# Fitting a nanobody to the helical face of Avd

Avd, a protein of bacterial diversity-generating retroelements, presents a mixed surface, with greasy side chains lying among acids and bases. A binder must cover the former while finding partners for the latter, or leaving them in water.

Target sequence: MKESPIFVKTYDYTKWLLEHTIKFPKSQRFVMAKRVEEAALNFHDLLLLAVKEDKDKKAVLNQASFELERLKHYMRLCKDLNIISLNQYEFSSKEIVGIGRLLGGWLKKLQ

Starting nanobody: QVQLVESGGGVVQTGDSLMLSCTVSGHSSSFLNMGWFRQTPRKQREFVAAIIVSSGDTIYGNSVKGRFTVSRDNAKNMVYLRMNSLKPEDTAVYFCAVRVLRPSSSGRLLLADYWGQGTQVTVSS

Structure prediction before any mutation:
């Protein structure tokens, strides 16, 4: 209650992601865990910033959209490299699509 | 704050079993994972096993799957690693670890990993 659906879904997805990236390879040459974790955390931070921003809100949300797209591509790469299972990838894709729909609705309201 | 103390390491023979324990001090509802990593002198730290705190689900590294079991005792804030069918390749310093996710005062999510001092496991051939 009180929180908008995009914040609830983003928090839940970020928690799920961070629970599962613990097994990712830790080699410096394979920094995929850091990339997916940073994309998710940056997206969450940009949503927080957008709430506080009066004049640049649309620009901040467009940056958030870029971070979500980056996360989508990195999760696909994780699946292709067998870092995550097909079931994990399908869950991740479903959640990212849902979050993206909520973000798109927010952006439409700013026009 | 969060403190982790491992115990149970030692010298064993190929094929033996061993159980490691980790006492986790400090209360936090923000724990995401509790688990184990290992380190040899010439390799990067390797993920061994973890428990997802919210679901109880377990995750294993490929090299230990089917031989090692991670478990947790919530009442005593303990995490265990039972290691069966030990091989010389399992020789390492084993570290207990917890991953914490908590919001800051601004609502930014803060991710932190905490580590124990490590316990040596040596598997003789």

Numbering runs sequentially along each chain, not by an antibody scheme. Each round alters the baseline, the best design so far, and all swaps are in the nanobody. Structures and binding effects alike are computed, not measured, and may be mistaken.

## The Glu19 helix and its flanks

Round 1 is Asn33→His + Ile52→Gly + Ser54→Thr, predicted to weaken binding greatly. In the baseline, Asn33 hydrogen-bonds to the backbone of Avd's Glu19, Ile52 rests on its Glu19 and His20, and Ser54 hydrogen-bonds to its Lys15 and Glu19. The variant has no reliable pose, perhaps because several holds on one helix are disturbed together.

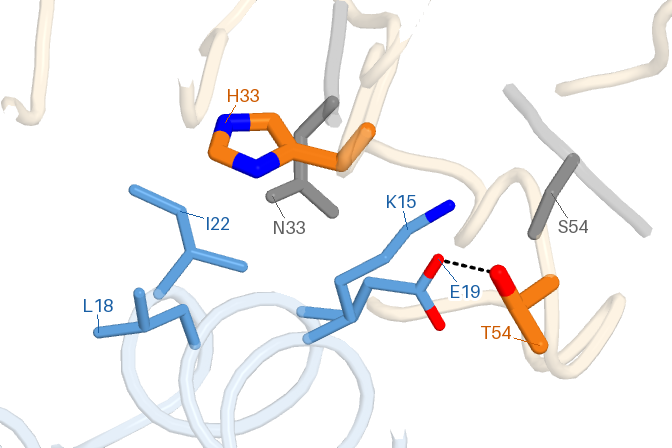
Asn33→His and Ser54→Thr near Avd's Lys15, Glu19 and Ile22, with old side chains gray, new ones orange and target residues blue. Each close-up shows one of several predicted models, with close polar atoms joined by dashes; a bond that most other predictions lack is treated as absent in the text.

With round 2's Leu32→Met + Ser54→Thr + Leu101→Phe + Leu111→Arg, predicted binding appears sharply diminished. All three original leucines touch Avd's Leu18. Reshaping that greasy cluster may spoil the fit, but no dependable complex emerges to show how.

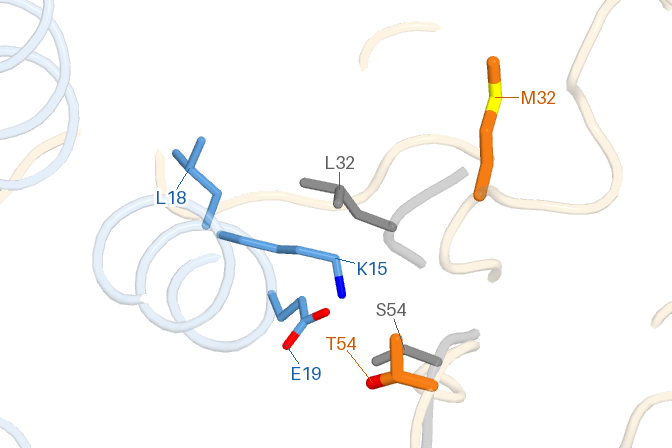
Ser54→Thr and Leu32→Met beside Avd's Lys15, Leu18 and Glu19.

In round 3, calculations indicate that Ala50→Val + Ser106→Thr + Arg108→His + Leu109→Val strongly disfavors complex formation, leaving the pose uncertain. Arg108 normally pairs with Avd's Asp45, and Leu109 lies against its Tyr11, Leu41 and His44. Histidine is mostly uncharged and valine is shorter, so both contacts could suffer.

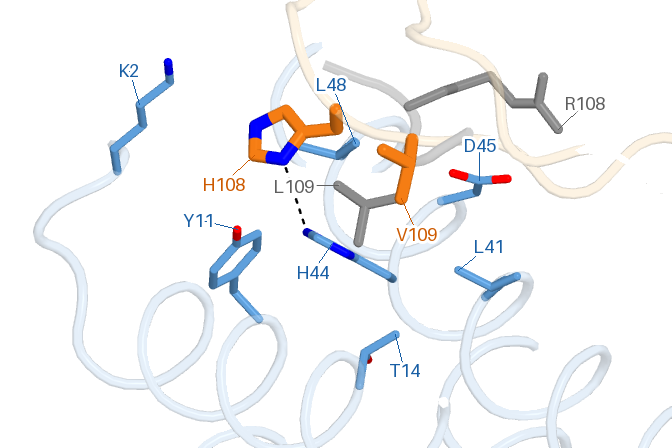
Leu109→Val and Arg108→His near Avd's Tyr11, His44 and Asp45.

Round 4, Asn33→Glu + Arg108→Pro: highly unfavorable in prediction, with no settled placement. Glutamate cannot donate a hydrogen bond as asparagine does, and it brings an acid near Avd's Glu19. Proline gives up the charge pair with Avd's Asp45 and constrains the loop. Either could be responsible.

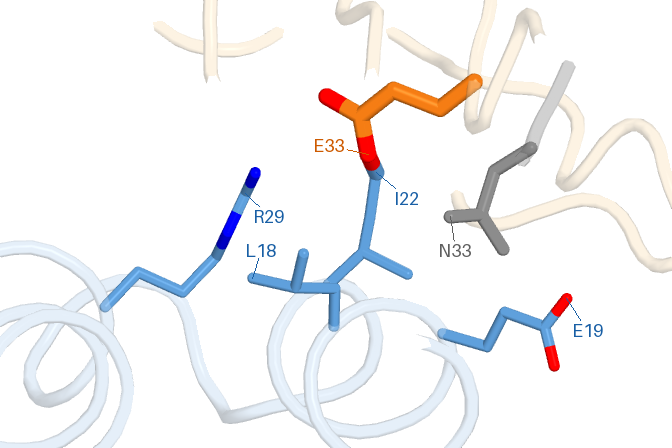
Asn33→Glu beside Avd's Leu18, Glu19 and Ile22.

If round 5's Ile52→Ser + Arg99→Lys + Leu109→Trp + Leu111→Asp is introduced, binding is expected to weaken severely. Arg99 ties together Avd's Leu18 backbone, Thr21 and Glu37, a network lysine may struggle to reproduce. Aspartate also puts charge where Leu111 covers Avd's Leu18. Without a trustworthy pose, these remain guesses.

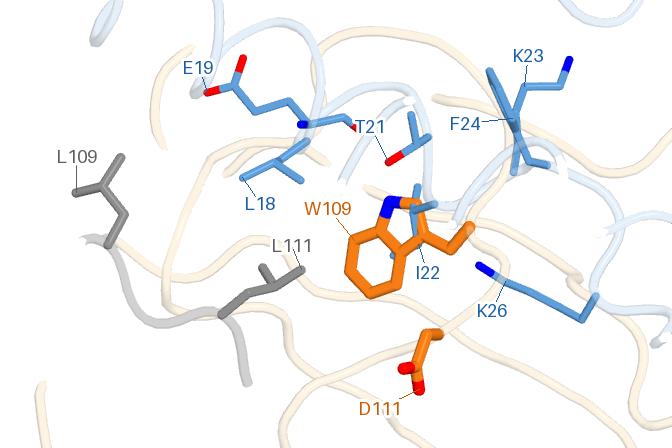
Leu109→Trp and Leu111→Asp, shown with Avd's Leu18, Ile22 and Lys26.

## Around Tyr11 and Leu18

Round 6 brings Leu32→Ile + Ile59→Glu + Leu101→Met + Pro103→Arg, predicted to strengthen binding. Ile32 keeps leucine's contacts, while Glu59 adds a salt bridge to Avd's Lys23 and a hydrogen bond to its Gln88. Flexible Met101 reaches beyond Avd's Leu18 to Tyr11 and Lys15. Arg103, where proline had no steady partner, meets Avd's Tyr11 and pairs with its Glu3. The credit cannot be divided, and all four swaps enter the baseline.

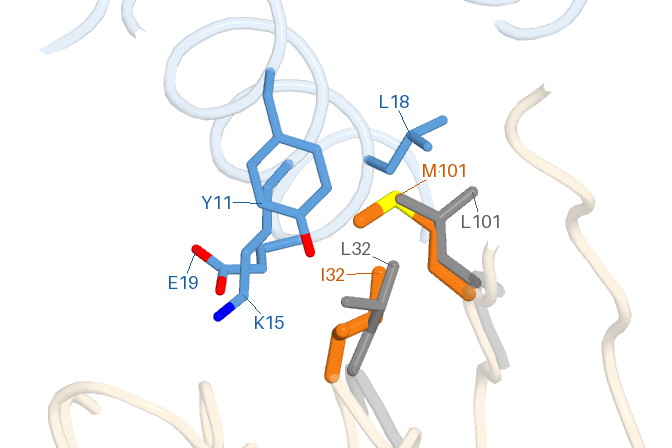
Leu32→Ile and Leu101→Met against Avd's Tyr11, Lys15, Leu18 and Glu19.

In the presence of round 7's Met101→Leu + Arg103→Gly, modelled binding appears greatly diminished and the pose is unresolved. Both replaced residues touch Avd's Tyr11. The starting design accommodates Leu101, so suspicion leans toward glycine, which drops the bridge to Avd's Glu3 and may loosen CDR3, or toward the combination.

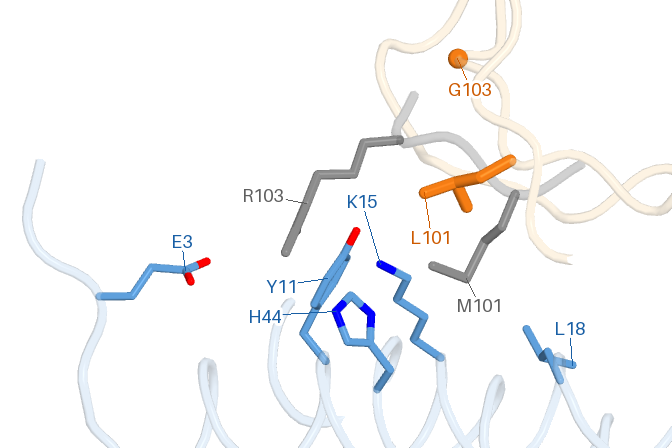
Met101→Leu and Arg103→Gly near Avd's Glu3, Tyr11 and Leu18.

For round 8, calculations indicate that Leu111→Lys + Ala112→Ser favors complex formation. Lysine's carbon chain still covers Avd's Leu18, and its amine adds a salt bridge to Avd's Glu37. Position 112 makes no lasting contact before or after, so lysine is the likelier contributor. Both swaps join the baseline, although Glu59 loses its bond to Avd's Gln88.

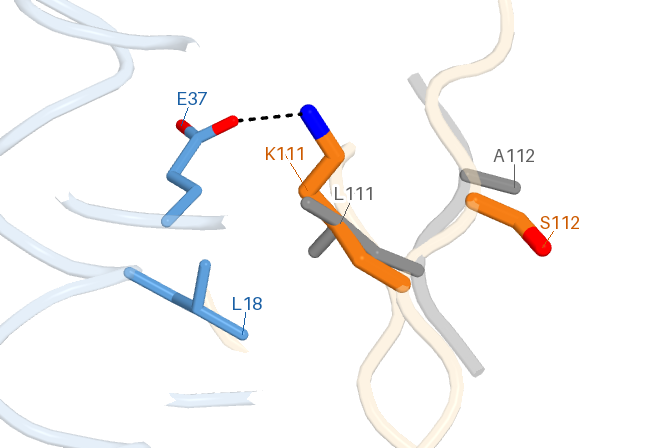
Leu111→Lys and Ala112→Ser with Avd's Leu18 and Glu37.

Round 9, Arg99→Lys + Arg103→Leu + Leu109→Phe: strongly unfavorable by calculation, with no credible docking position. Lysine again replaces the arginine that links Avd's Leu18, Thr21 and Glu37. A ring may also crowd the spot where Leu109 meets Avd's Tyr11, Thr14 and His44.

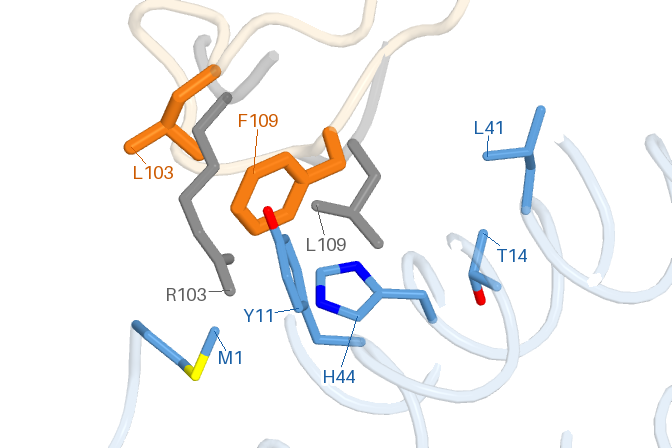
Leu109→Phe and Arg103→Leu near Avd's Tyr11, Thr14 and His44.

## CDR2 and the neighboring loops

If round 10's Asn33→His + Ile52→Gly + Glu59→Ile + Met101→Leu is introduced, binding is expected to fall steeply. His33 loses the bond to Avd's Glu19 backbone, Gly52 no longer holds that residue, and Ser54 lets go of it too. Ile59 still touches Avd's Lys23 without the salt bridge, and Leu101 misses Avd's Thr14. The erosion around Avd's Glu19 is a plausible cause.

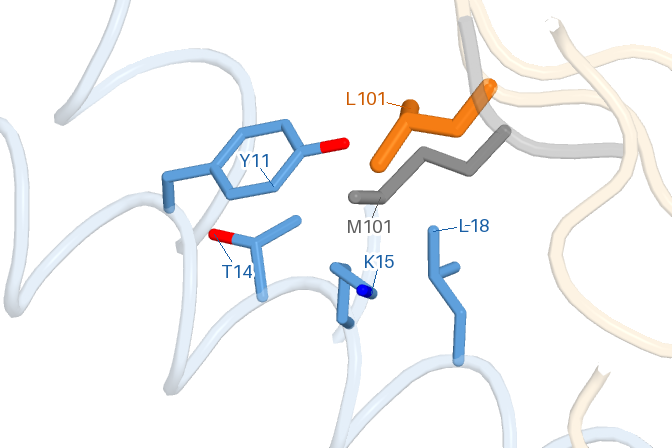
Met101→Leu beside Avd's Tyr11, Thr14, Lys15 and Leu18.

In round 11, Ile52→Phe + Arg103→Ile is predicted to leave binding about unchanged. Phe52 covers Avd's His20 as well as Glu19, Ile103 keeps the contact with Avd's Tyr11, and Ser54 shifts its hydrogen bond from Avd's Glu19 to Lys15. Both positions seem to have some latitude, but neither swap is kept.

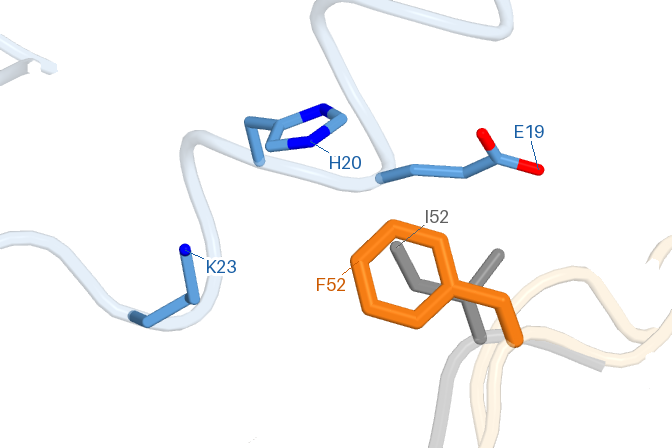
Ile52→Phe beside Avd's Glu19, His20 and Lys23.

With round 12's Ser54→Asn + Glu59→Lys + Gly107→Asn, predicted binding appears much diminished, and no firm pose remains. Lys59 replaces the partner of Avd's Lys23 with a like charge, which may repel it. Asn54 could disturb serine's bond to Avd's Glu19, and Asn107 adds bulk where glycine only grazes Avd's His44 and Leu48.

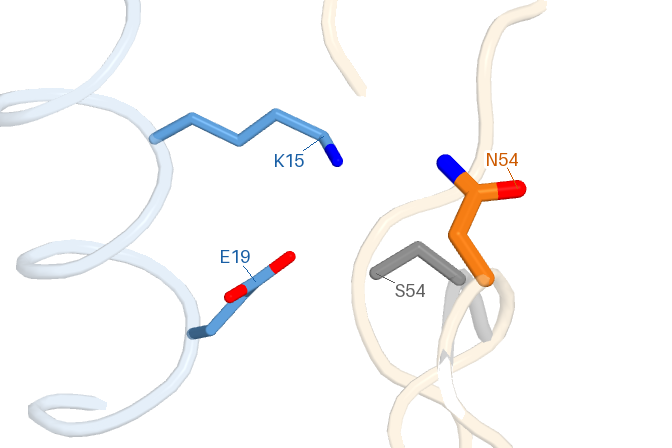
Ser54→Asn near Avd's Lys15 and Glu19.

## The Asp45 edge and other acidic contacts

In round 13, calculations indicate that Arg103→Ile + Arg108→Gly disfavors complex formation. Ile103 stays on Avd's Tyr11, but Gly108 merely brushes the surface where arginine lies on Avd's Asp45 and Leu48 and forms a salt bridge. Since Ile103 is tolerated in round 11, albeit alongside Phe52, glycine is the likelier culprit.

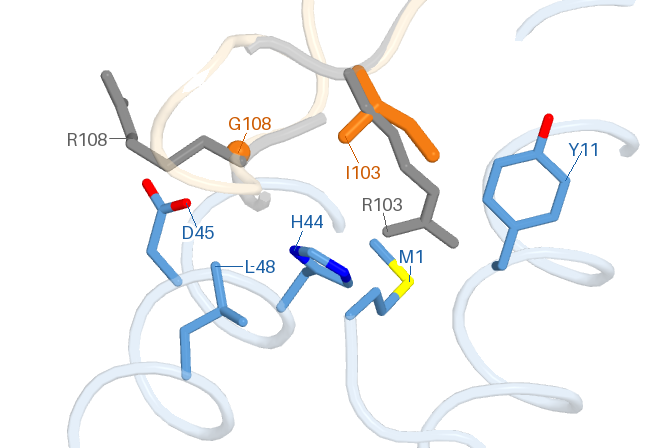
Arg108→Gly and Arg103→Ile near Avd's Tyr11, Asp45 and Leu48.

Round 14, Arg99→Leu + Arg108→Ser: very unfavorable in the model, which finds no convincing arrangement. The swaps remove the charges facing Avd's Glu37 and Asp45. Leucine also cannot supply Arg99's hydrogen bonds, which may explain a larger predicted loss than in round 13.

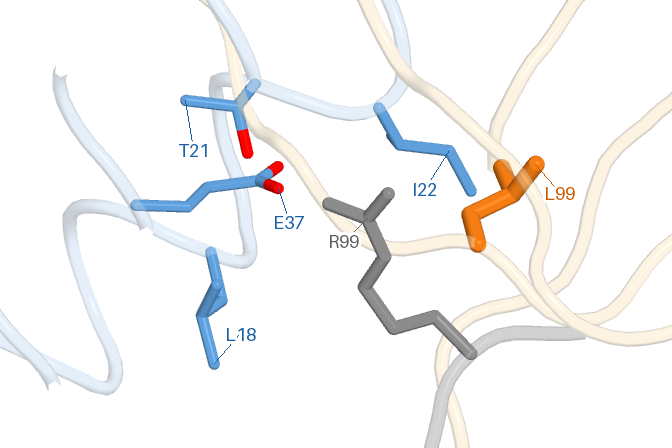
Arg99→Leu among Avd's Leu18, Thr21, Ile22 and Glu37.

If round 15's Ile52→Gly + Gly107→His + Arg108→Tyr + Leu109→Asp is introduced, binding is expected to weaken drastically. Asp109 puts an acid where leucine covers Avd's Tyr11, Thr14 and His44, while Tyr108 withdraws the charge facing Avd's Asp45. The pose is too doubtful to assign blame.

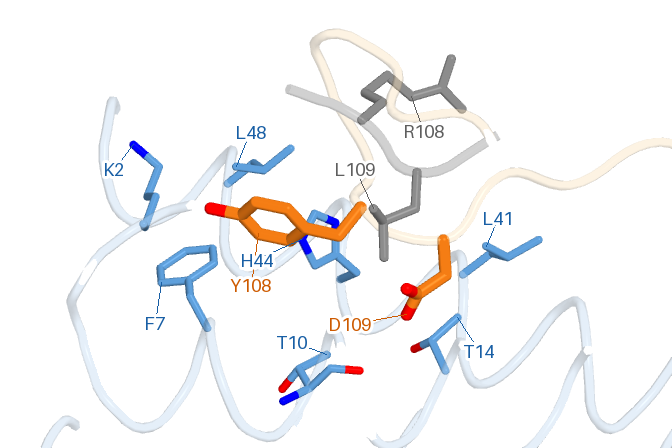
Arg108→Tyr and Leu109→Asp near Avd's Thr14, His44 and Leu48.

Round 16 is Ile32→Ser + Arg108→His, predicted to weaken binding greatly and yielding no well-defined complex. Serine is probably too small and polar to replace Ile32 across Avd's Lys15, Leu18 and Glu19. Histidine again offers little charge to Avd's Asp45.

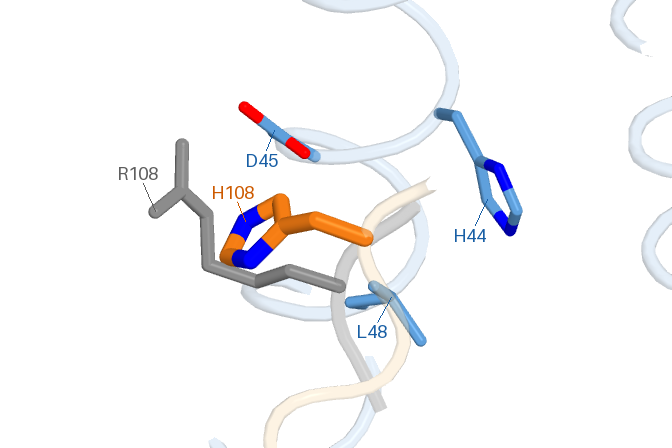
Arg108→His beside Avd's His44, Asp45 and Leu48.

With round 17's Ser54→Arg + Glu59→Ile + Arg108→Lys, predicted binding appears enhanced. Arg54 turns serine's hydrogen bond with Avd's Glu19 into a salt bridge and lies along Avd's Lys15, despite their like charges. Ile59 and Lys108 still touch Avd's Lys23 and Asp45, respectively, but lose their salt bridges. Framework Phe47 regains contact with Avd's Ile22. Arg54 plausibly drives the gain, though it is not tested alone, and all three swaps are kept.

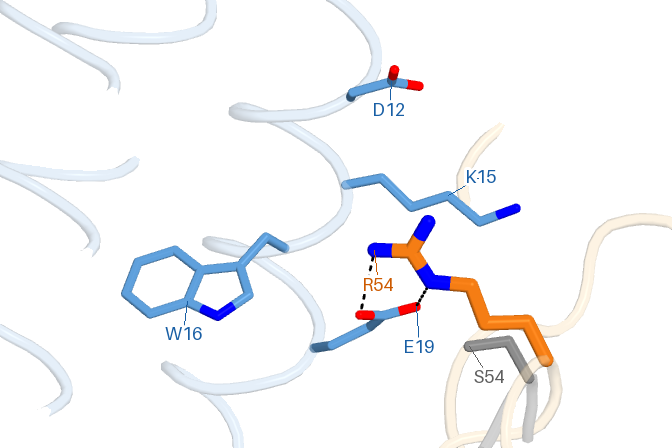
Ser54→Arg near Avd's Asp12, Lys15, Trp16 and Glu19.

## The assembled interface

Round 17 gives the best design overall, with a confidently modelled interface and predicted binding far better than at the start. It carries Leu32→Ile + Ser54→Arg + Leu101→Met + Pro103→Arg + Arg108→Lys + Leu111→Lys + Ala112→Ser, with position 59 back at isoleucine.

Final nanobody: QVQLVESGGGVVQTGDSLMLSCTVSGHSSSFINMGWFRQTPRKQREFVAAIIVRSGDTIYGNSVKGRFTVSRDNAKNMVYLRMNSLKPEDTAVYFCAVRVMRRSSSGKLLKSDYWGQGTQVTVSS

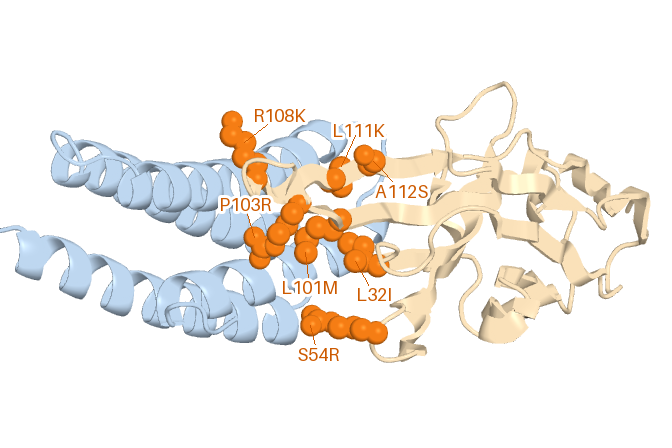
The final complex, with Avd pale blue, the nanobody pale orange and side chains that differ from the start as orange spheres.

The predictions favor a greasy center bordered by long, basic side chains, though grouped swaps make each preference an inference. In the nanobody, Ile32 and Met101 cover Avd's Leu18, Leu109 meets its Tyr11 and His44, and Phe37 and Phe47 cover its Ile22. Position 52 takes a sizeable hydrophobe, while Asn33 and Gln44 hydrogen-bond to Avd's backbone.

Among the nanobody's bases, Arg99 and Lys111 pair with Avd's Glu37, Arg54 with its Glu19, and Arg103, apparently more replaceable, with its Glu3. Position 108 suits arginine or lysine, even without a salt bridge, and position 59 accepts isoleucine or glutamate.

The predictions argue against replacing the nanobody's Asn33, Arg99 or Leu109, shrinking positions 32, 52, 103 or 108 to very small residues, and placing an acid at 111 or a lysine at 59, opposite like charges on Avd.